User: A glutamate sits beside a patch of greasy side chains on my target, the bacterial molybdopterin synthase sulfur carrier subunit. I have a 66-residue helical minibinder aimed at that surface.

Target: MTTATATIRVRLFARYAELVGRAEAAVSVSLPATVDDVVRRLRDEFPGARELPERPLAAVNLRQVKLDTRVKDGDEVALLPPIAGG

Starting binder: SRRARLEEARYRIIAVNAQASESPRLAEFGEPIERVYERISQGGDPAEIRREIARLERAVLRARAQ

This is the structural model for those sequences.
Amino acid sequence: MTTATATIRVRLFARYAELVGRAEAAVSVSLPATVDDVVRRLRDEFPGARELPERPLAAVNLRQVKLDTRVKDGDEVALLPPIAGG
Amino acid sequence: SRRARLEEARYRIIAVNAQASESPRLAEFGEPIERVYERISQGGDPAEIRREIARLERAVLRARAQ
Repeated sequence: MTTATATIRVRLFARYAELVGRAEAAVSVSLPATVDDVVRRLRDEFPGARELPERPLAAVNLRQVKLDTRVKDGDEVALLPPIAGG
Repeated sequence: SRRARLEEARYRIIAVNAQASESPRLAEFGEPIERVYERISQGGDPAEIRREIARLERAVLRARAQ
């Protein structure tokens, strides 16, 4: 049985970047994987990521996606907080 | 860079669209949001696009608060 691993670049904006302590991170996930798996891995690696909402707004390669969307090696996942005034 | 500014604009309008789509009461924002997507895809002026996004962000927030 062969398990492939993908490295996913995660972009974090505004207070999500503050919570995690960085604007960009890379996480490894075993394929097949979804955006939800990427978020879960992020929470495991960065304690501040546990403060992220359970189901954050997400995009893959600049396209909004649902969290059950599959990812592939080299994808960029962006986590986007709700819009705020200012 | 121009490309980076348009990329940031796309992430911002994605967030506006997601929140406007949460309620049928906000359906009026569909057309102006779509126009922003089009301007970004056509390589429009990032400063003008950014100002329109900021207007939409404020308007959506106000409408949601009602």

How do they meet?

Expert: That glutamate is the target's Glu76, on a strand. The binder's first helix lies across the neighboring strands and loops, while its third helix meets the target's tail around Ile83. All structures and outcomes here are computed, and none reflects a measured affinity. Each design is built on the running best and compared with it.

User: What happens with phenylalanine in place of the binder's Tyr11?

Expert: Tyr11, in the first helix, packs against the target's Phe13, Ala59, Leu62, Ala78 and Leu80 and hydrogen-bonds to Glu76. Predicted affinity decreases, and the starting design remains the running best. The variant has no reliable bound arrangement. Phenylalanine keeps the ring but lacks the hydroxyl, so the missing bond to Glu76 is the likely cause.

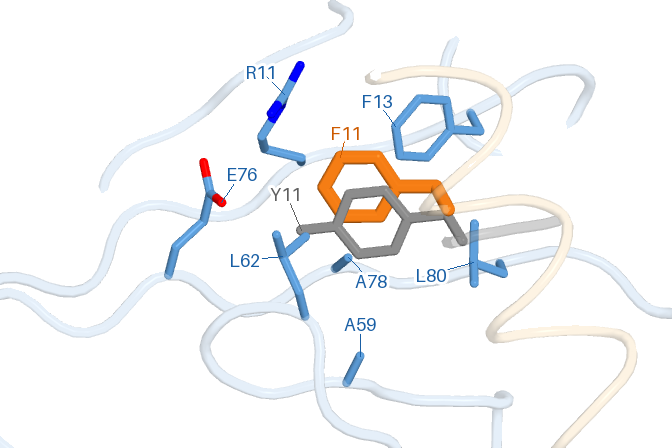
Phenylalanine (orange) in place of Tyr11 (gray), with target residues in blue, including Phe13, Leu62, Glu76 and Leu80. In every panel, a dashed line is a polar contact in that particular model; the discussion ignores those that don't recur across predictions.

User: And aspartate in place of Glu8?

Expert: Glu8, also in the first helix, has no steady contact with the target. Computed binding goes up, making this the running best. Asp8 forms a salt bridge with the target's Arg11. The charge is unchanged, so the shorter side chain probably holds its carboxylate in a better place to meet the arginine.

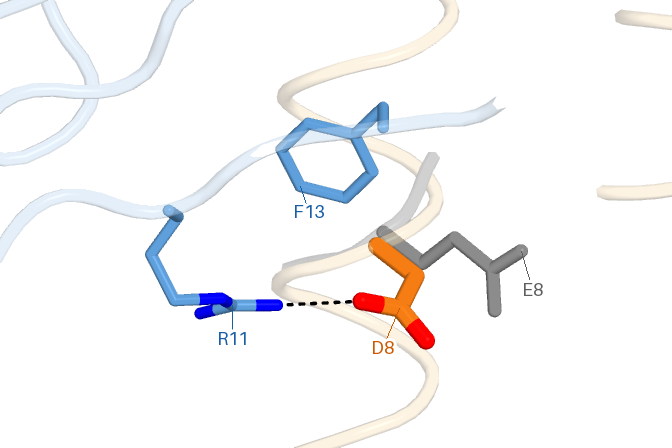
Aspartate in place of Glu8, with the target's Arg11 and Phe13.

User: What about phenylalanine in place of Ile14?

Expert: Ile14 rests on the target's Gln64 and Leu80. Predicted affinity decreases sharply, so isoleucine stays. The binder's placement becomes uncertain, leaving no new contacts to interpret. A broad, rigid ring may simply be the wrong shape for the space that isoleucine fills.

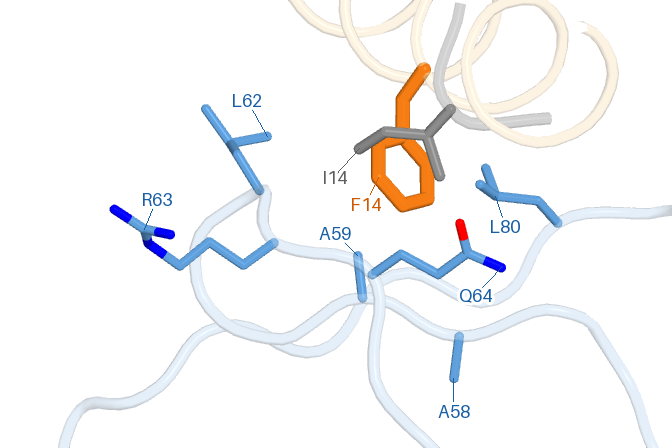
Phenylalanine in place of Ile14, with target residues including Leu62, Gln64 and Leu80.

User: How does glycine in place of Arg10 fare?

Expert: The binder's Arg10 lies against the target's Leu62 and hydrogen-bonds to its backbone. Computed binding goes down a long way, and the replacement is dropped. No dependable complex emerges. Glycine removes the side chain that makes those contacts and also tends to loosen a helix, and either effect could contribute.

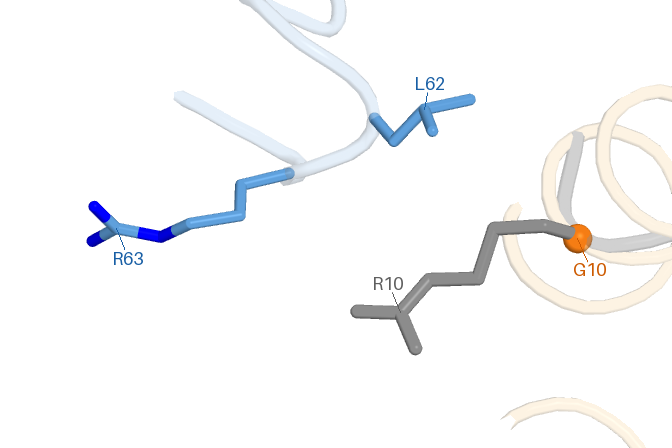
Glycine in place of Arg10, overlaid on the earlier design's pose, with the target's Leu62 and Arg63.

User: Suppose we put tryptophan in place of Ala15.

Expert: Ala15 only grazes the target's Leu57, Pro81 and Ile83. There is a large decrease in predicted affinity, and the running best stands. The model cannot place this variant with confidence. Light contact suggests some spare room, but probably far too little for tryptophan's fused rings.

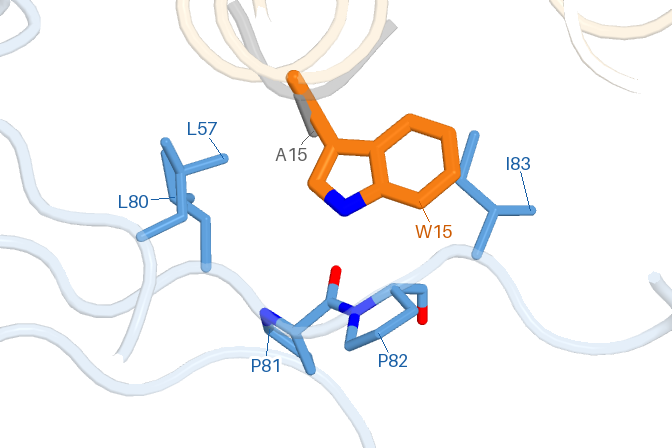
Tryptophan in place of Ala15, with the target's Leu57 and Leu80 through Ile83.

User: What about two together, glycine in place of Ala18 and glycine in place of Leu61?

Expert: Ala18 in the first helix touches the target's Leu57, and Leu61 in the third covers its Ile83 and Ala84. Computed binding goes down steeply, so neither replacement is kept. The bound position is unresolved. Both helices lose nonpolar surface and probably some rigidity, but this design cannot divide the blame between them.

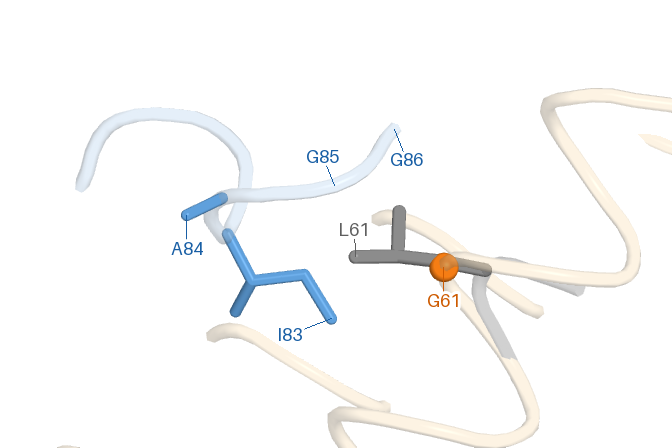
Glycine in place of Leu61, with the target's Ile83, Ala84, Gly85 and Gly86.

User: Next, leucine in place of Gln19?

Expert: Gln19 sits against Pro82 and Ile83 in the target's tail. Predicted affinity decreases, and leucine is set aside. There is no trustworthy structure to explain why. Although those neighbors are nonpolar, the position may prefer a polar tip, or leucine's branched end may fit poorly.

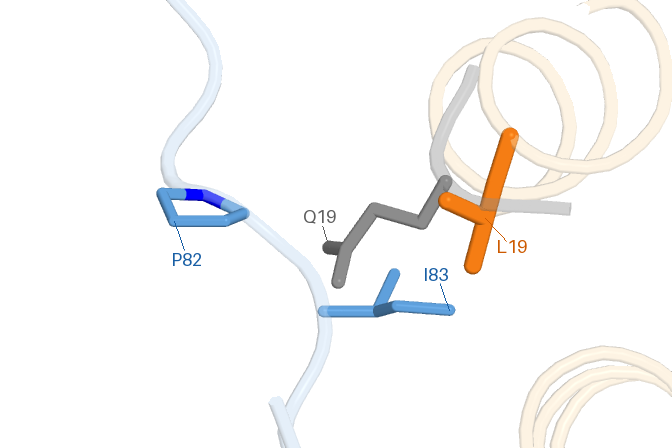
Leucine in place of Gln19, with the target's Pro82 and Ile83.

User: And glutamate in place of Gln19?

Expert: This starts from the same glutamine, against the target's Pro82 and Ile83. Here computed binding goes up, and Glu19 joins Asp8 in the running best. Glutamate keeps the Ile83 contact but loses Pro82, while the binder's Arg10 comes near the like-charged Arg63 of the target. Those contacts do not explain the gain, though glutamate does preserve the shape and polar tip that leucine lacks.

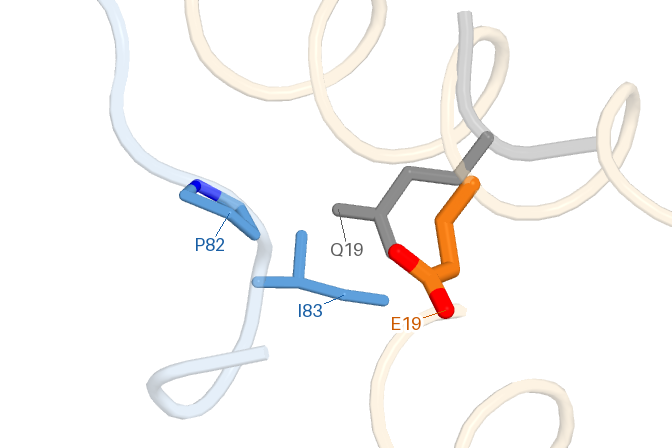
Glutamate in place of Gln19, with the target's Pro82 and Ile83.

User: What comes of aspartate in place of Glu7, together with aspartate in place of Ser41?

Expert: In the running best, Glu7 leans on the target's Leu62, and Ser41 in the second helix has no lasting target contact. Predicted affinity increases, and both replacements carry forward. Asp7 still touches Leu62, and Asp41 makes no steady contact. The binder's Arg10 is no longer close to the target's Arg63, which may ease repulsion, but neither replacement can be credited separately.

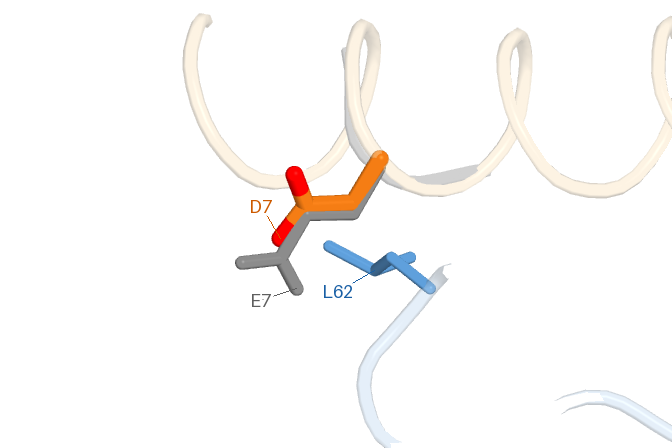
Aspartate in place of Glu7, with the target's Leu62.

User: How about alanine in place of Val60?

Expert: Val60, in the third helix, packs against the target's Ile83. Computed binding is essentially unchanged, and the running best keeps valine. Alanine only brushes Ile83, so the fuller contact seems to add little, perhaps because the binder's Glu57 and Leu61 also meet that residue.

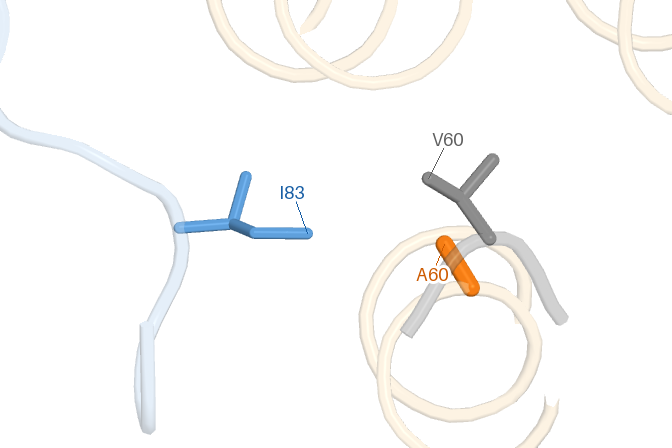
Alanine in place of Val60, with the target's Ile83.

User: What does glycine in place of Ala18 do alone?

Expert: Ala18 sets its methyl group against the target's Leu57. Predicted affinity decreases, so alanine is retained. Gly18 only skims Leu57 and Gln64. The binder's Asn17 gains a hydrogen bond to the target's Gln64, but Asp8 loses its salt bridge and Tyr11 loses contact with the target's Ala59. The methyl probably helps seat the whole helix, and its absence may also contribute to the earlier double-glycine result.

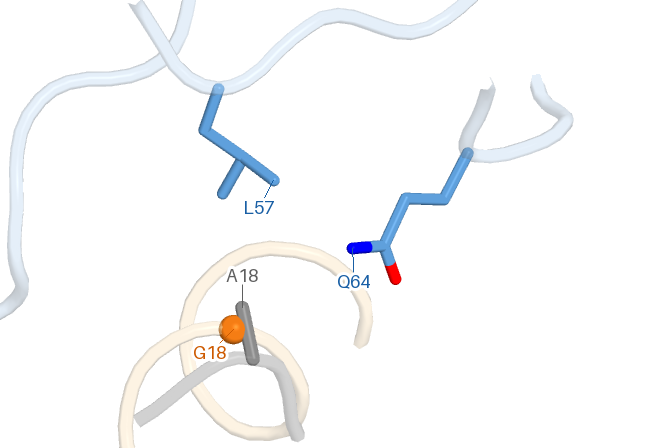
Glycine in place of Ala18, with the target's Leu57 and Gln64.

User: And glutamine in place of Glu57?

Expert: The binder's Glu57 makes only faint contact with the target's Ile83. With glutamine, computed binding goes down, and the running best holds. Gln57 actually packs more fully against Ile83, so the contacts do not account for the decrease. Losing the negative charge may matter, though no charged partner on the target is apparent.

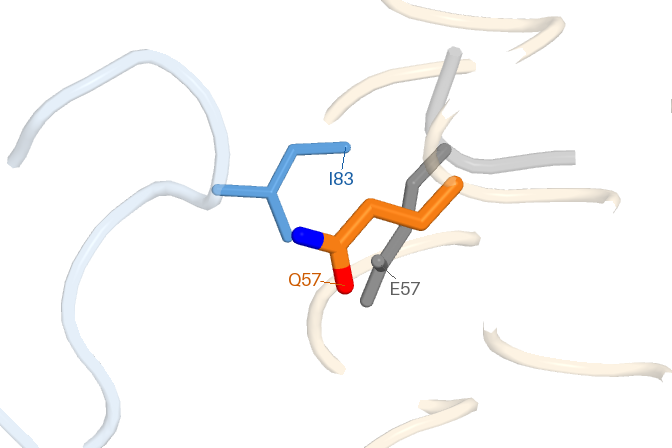
Glutamine in place of Glu57, with the target's Ile83.

User: What about phenylalanine in place of Ala15?

Expert: Ala15 still lies just within reach of the target's Leu57, Pro81 and Ile83. Predicted affinity decreases greatly, and the replacement is discarded. As with tryptophan, no convincing bound structure results, which suggests that even a single aromatic ring overfills this space.

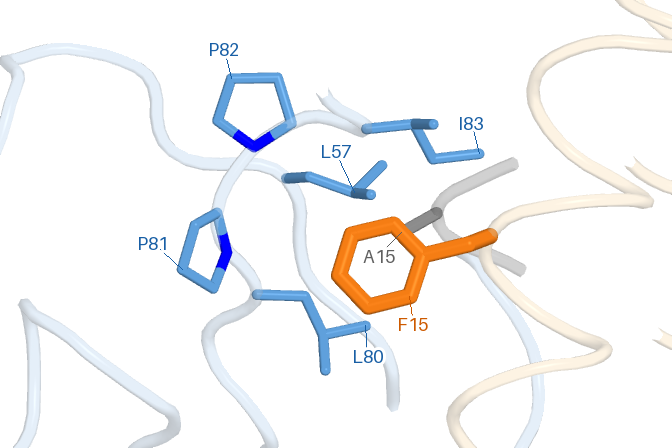
Phenylalanine in place of Ala15, with the target's Leu57 and Leu80 through Ile83.

User: And valine in place of Ala15?

Expert: The starting point is again alanine's light touch on the target's Leu57, Pro81 and Ile83. Computed binding goes up, giving a new running best. Val15 packs against Leu57, Leu80 and Pro82. The binder's Glu19 also gains contact with Pro82 and a hydrogen bond to the backbone of Ile83. Valine appears to fill a small hydrophobic hollow that alanine leaves partly empty and aromatic rings cannot fit.

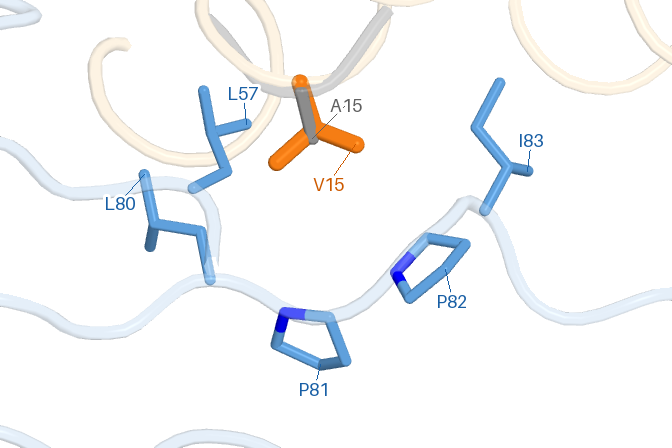
Valine in place of Ala15, with the target's Leu57 and Leu80 through Ile83.

User: With Val15 present, what does phenylalanine in place of Tyr11 do?

Expert: Tyr11 still occupies the target patch of Phe13, Ala59, Leu62, Ala78 and Leu80, with its hydroxyl bonded to Glu76. The decrease in predicted affinity is large this time, and tyrosine stays. Again the binder has no well-defined placement. Seeing a loss in both backgrounds supports the inference that the hydroxyl helps anchor the ring.

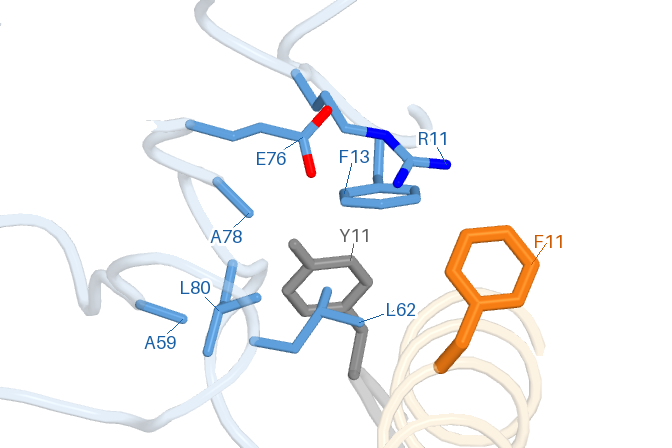
Phenylalanine in place of Tyr11, with target residues including Phe13, Leu62, Glu76 and Leu80.

User: What of lysine in place of Arg39?

Expert: Arg39 is in the binder's second helix, without any persistent target contact. Computed binding holds about level, so the running best keeps arginine. Lysine makes no steady contact either, and exchanging one positive side chain for another away from the interface probably changes little.

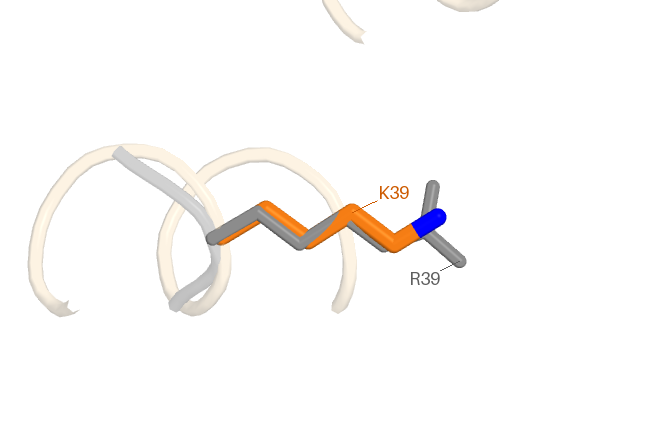
Lysine in place of Arg39, with no target residue close enough to be drawn.

User: And valine in place of Ile14?

Expert: Ile14 sits against the target's Gln64 and Leu80. Computed binding goes down markedly, and isoleucine is kept. Valine touches the same residues, so the contacts alone do not explain so large a loss. Since the bulkier phenylalanine also fares badly, this spot probably needs a close match to isoleucine's size and shape.

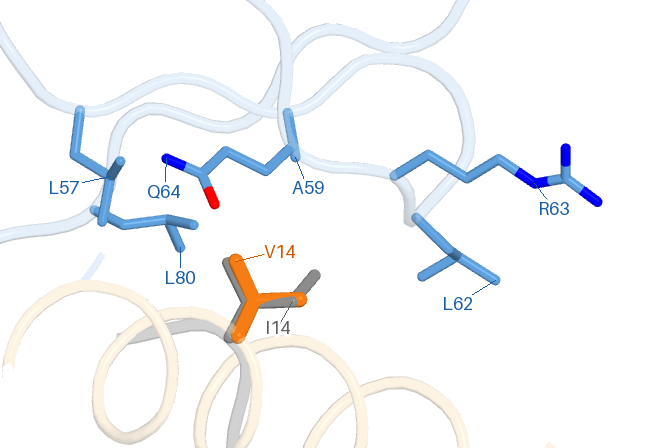
Valine in place of Ile14, with target residues including Leu57, Gln64 and Leu80.

User: Which design is best overall, and what does this target want?

Expert: The best is the design that introduces Val15, which also carries Asp7, Asp8, Glu19 and Asp41. Its modelled interface is confident, and its predicted affinity is far above that of the start.

Final binder: SRRARLDDARYRIIVVNAEASESPRLAEFGEPIERVYERIDQGGDPAEIRREIARLERAVLRARAQ

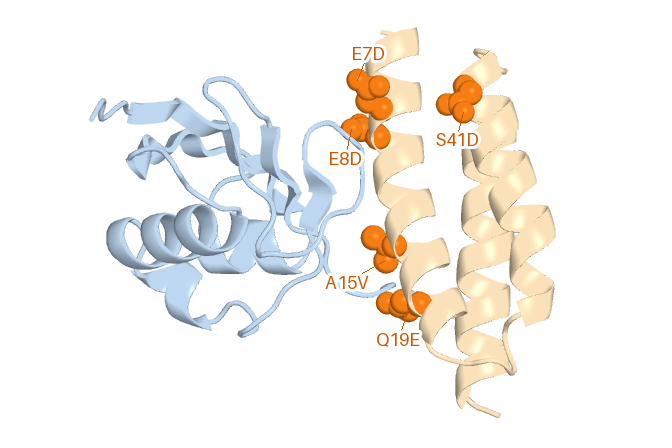
The final complex, with the target in pale blue, the binder in pale orange and the side chains that differ from the start as orange spheres.

The predictions favor a first helix fitted closely to the target's hydrophobic patch. Its core is tyrosine at binder position 11, with a hydroxyl for the target's Glu76, then isoleucine at 14 against Gln64 and Leu80, valine at 15 among Leu57, Leu80 and Pro82, and alanine at 18 against Leu57.

Around that core, they favor aspartate at binder position 8 for the target's Arg11, arginine at 10 along Leu62, and glutamate at 19 by the backbone of Ile83. Asp7 and Asp41 are supported only as a pair. The binder's third helix meets the target's Ile83, with glutamate preferred to glutamine at 57 and alanine tolerated at 60. Leu61 also touches Ile83, though its own contribution is not isolated.

The predictions argue against removing the hydroxyl at binder position 11, shrinking or enlarging Ile14, aromatic rings at 15, leucine at 19, and glycine at 10 or 18. Overall, they favor precise fit and well-placed polar groups over added hydrophobic bulk.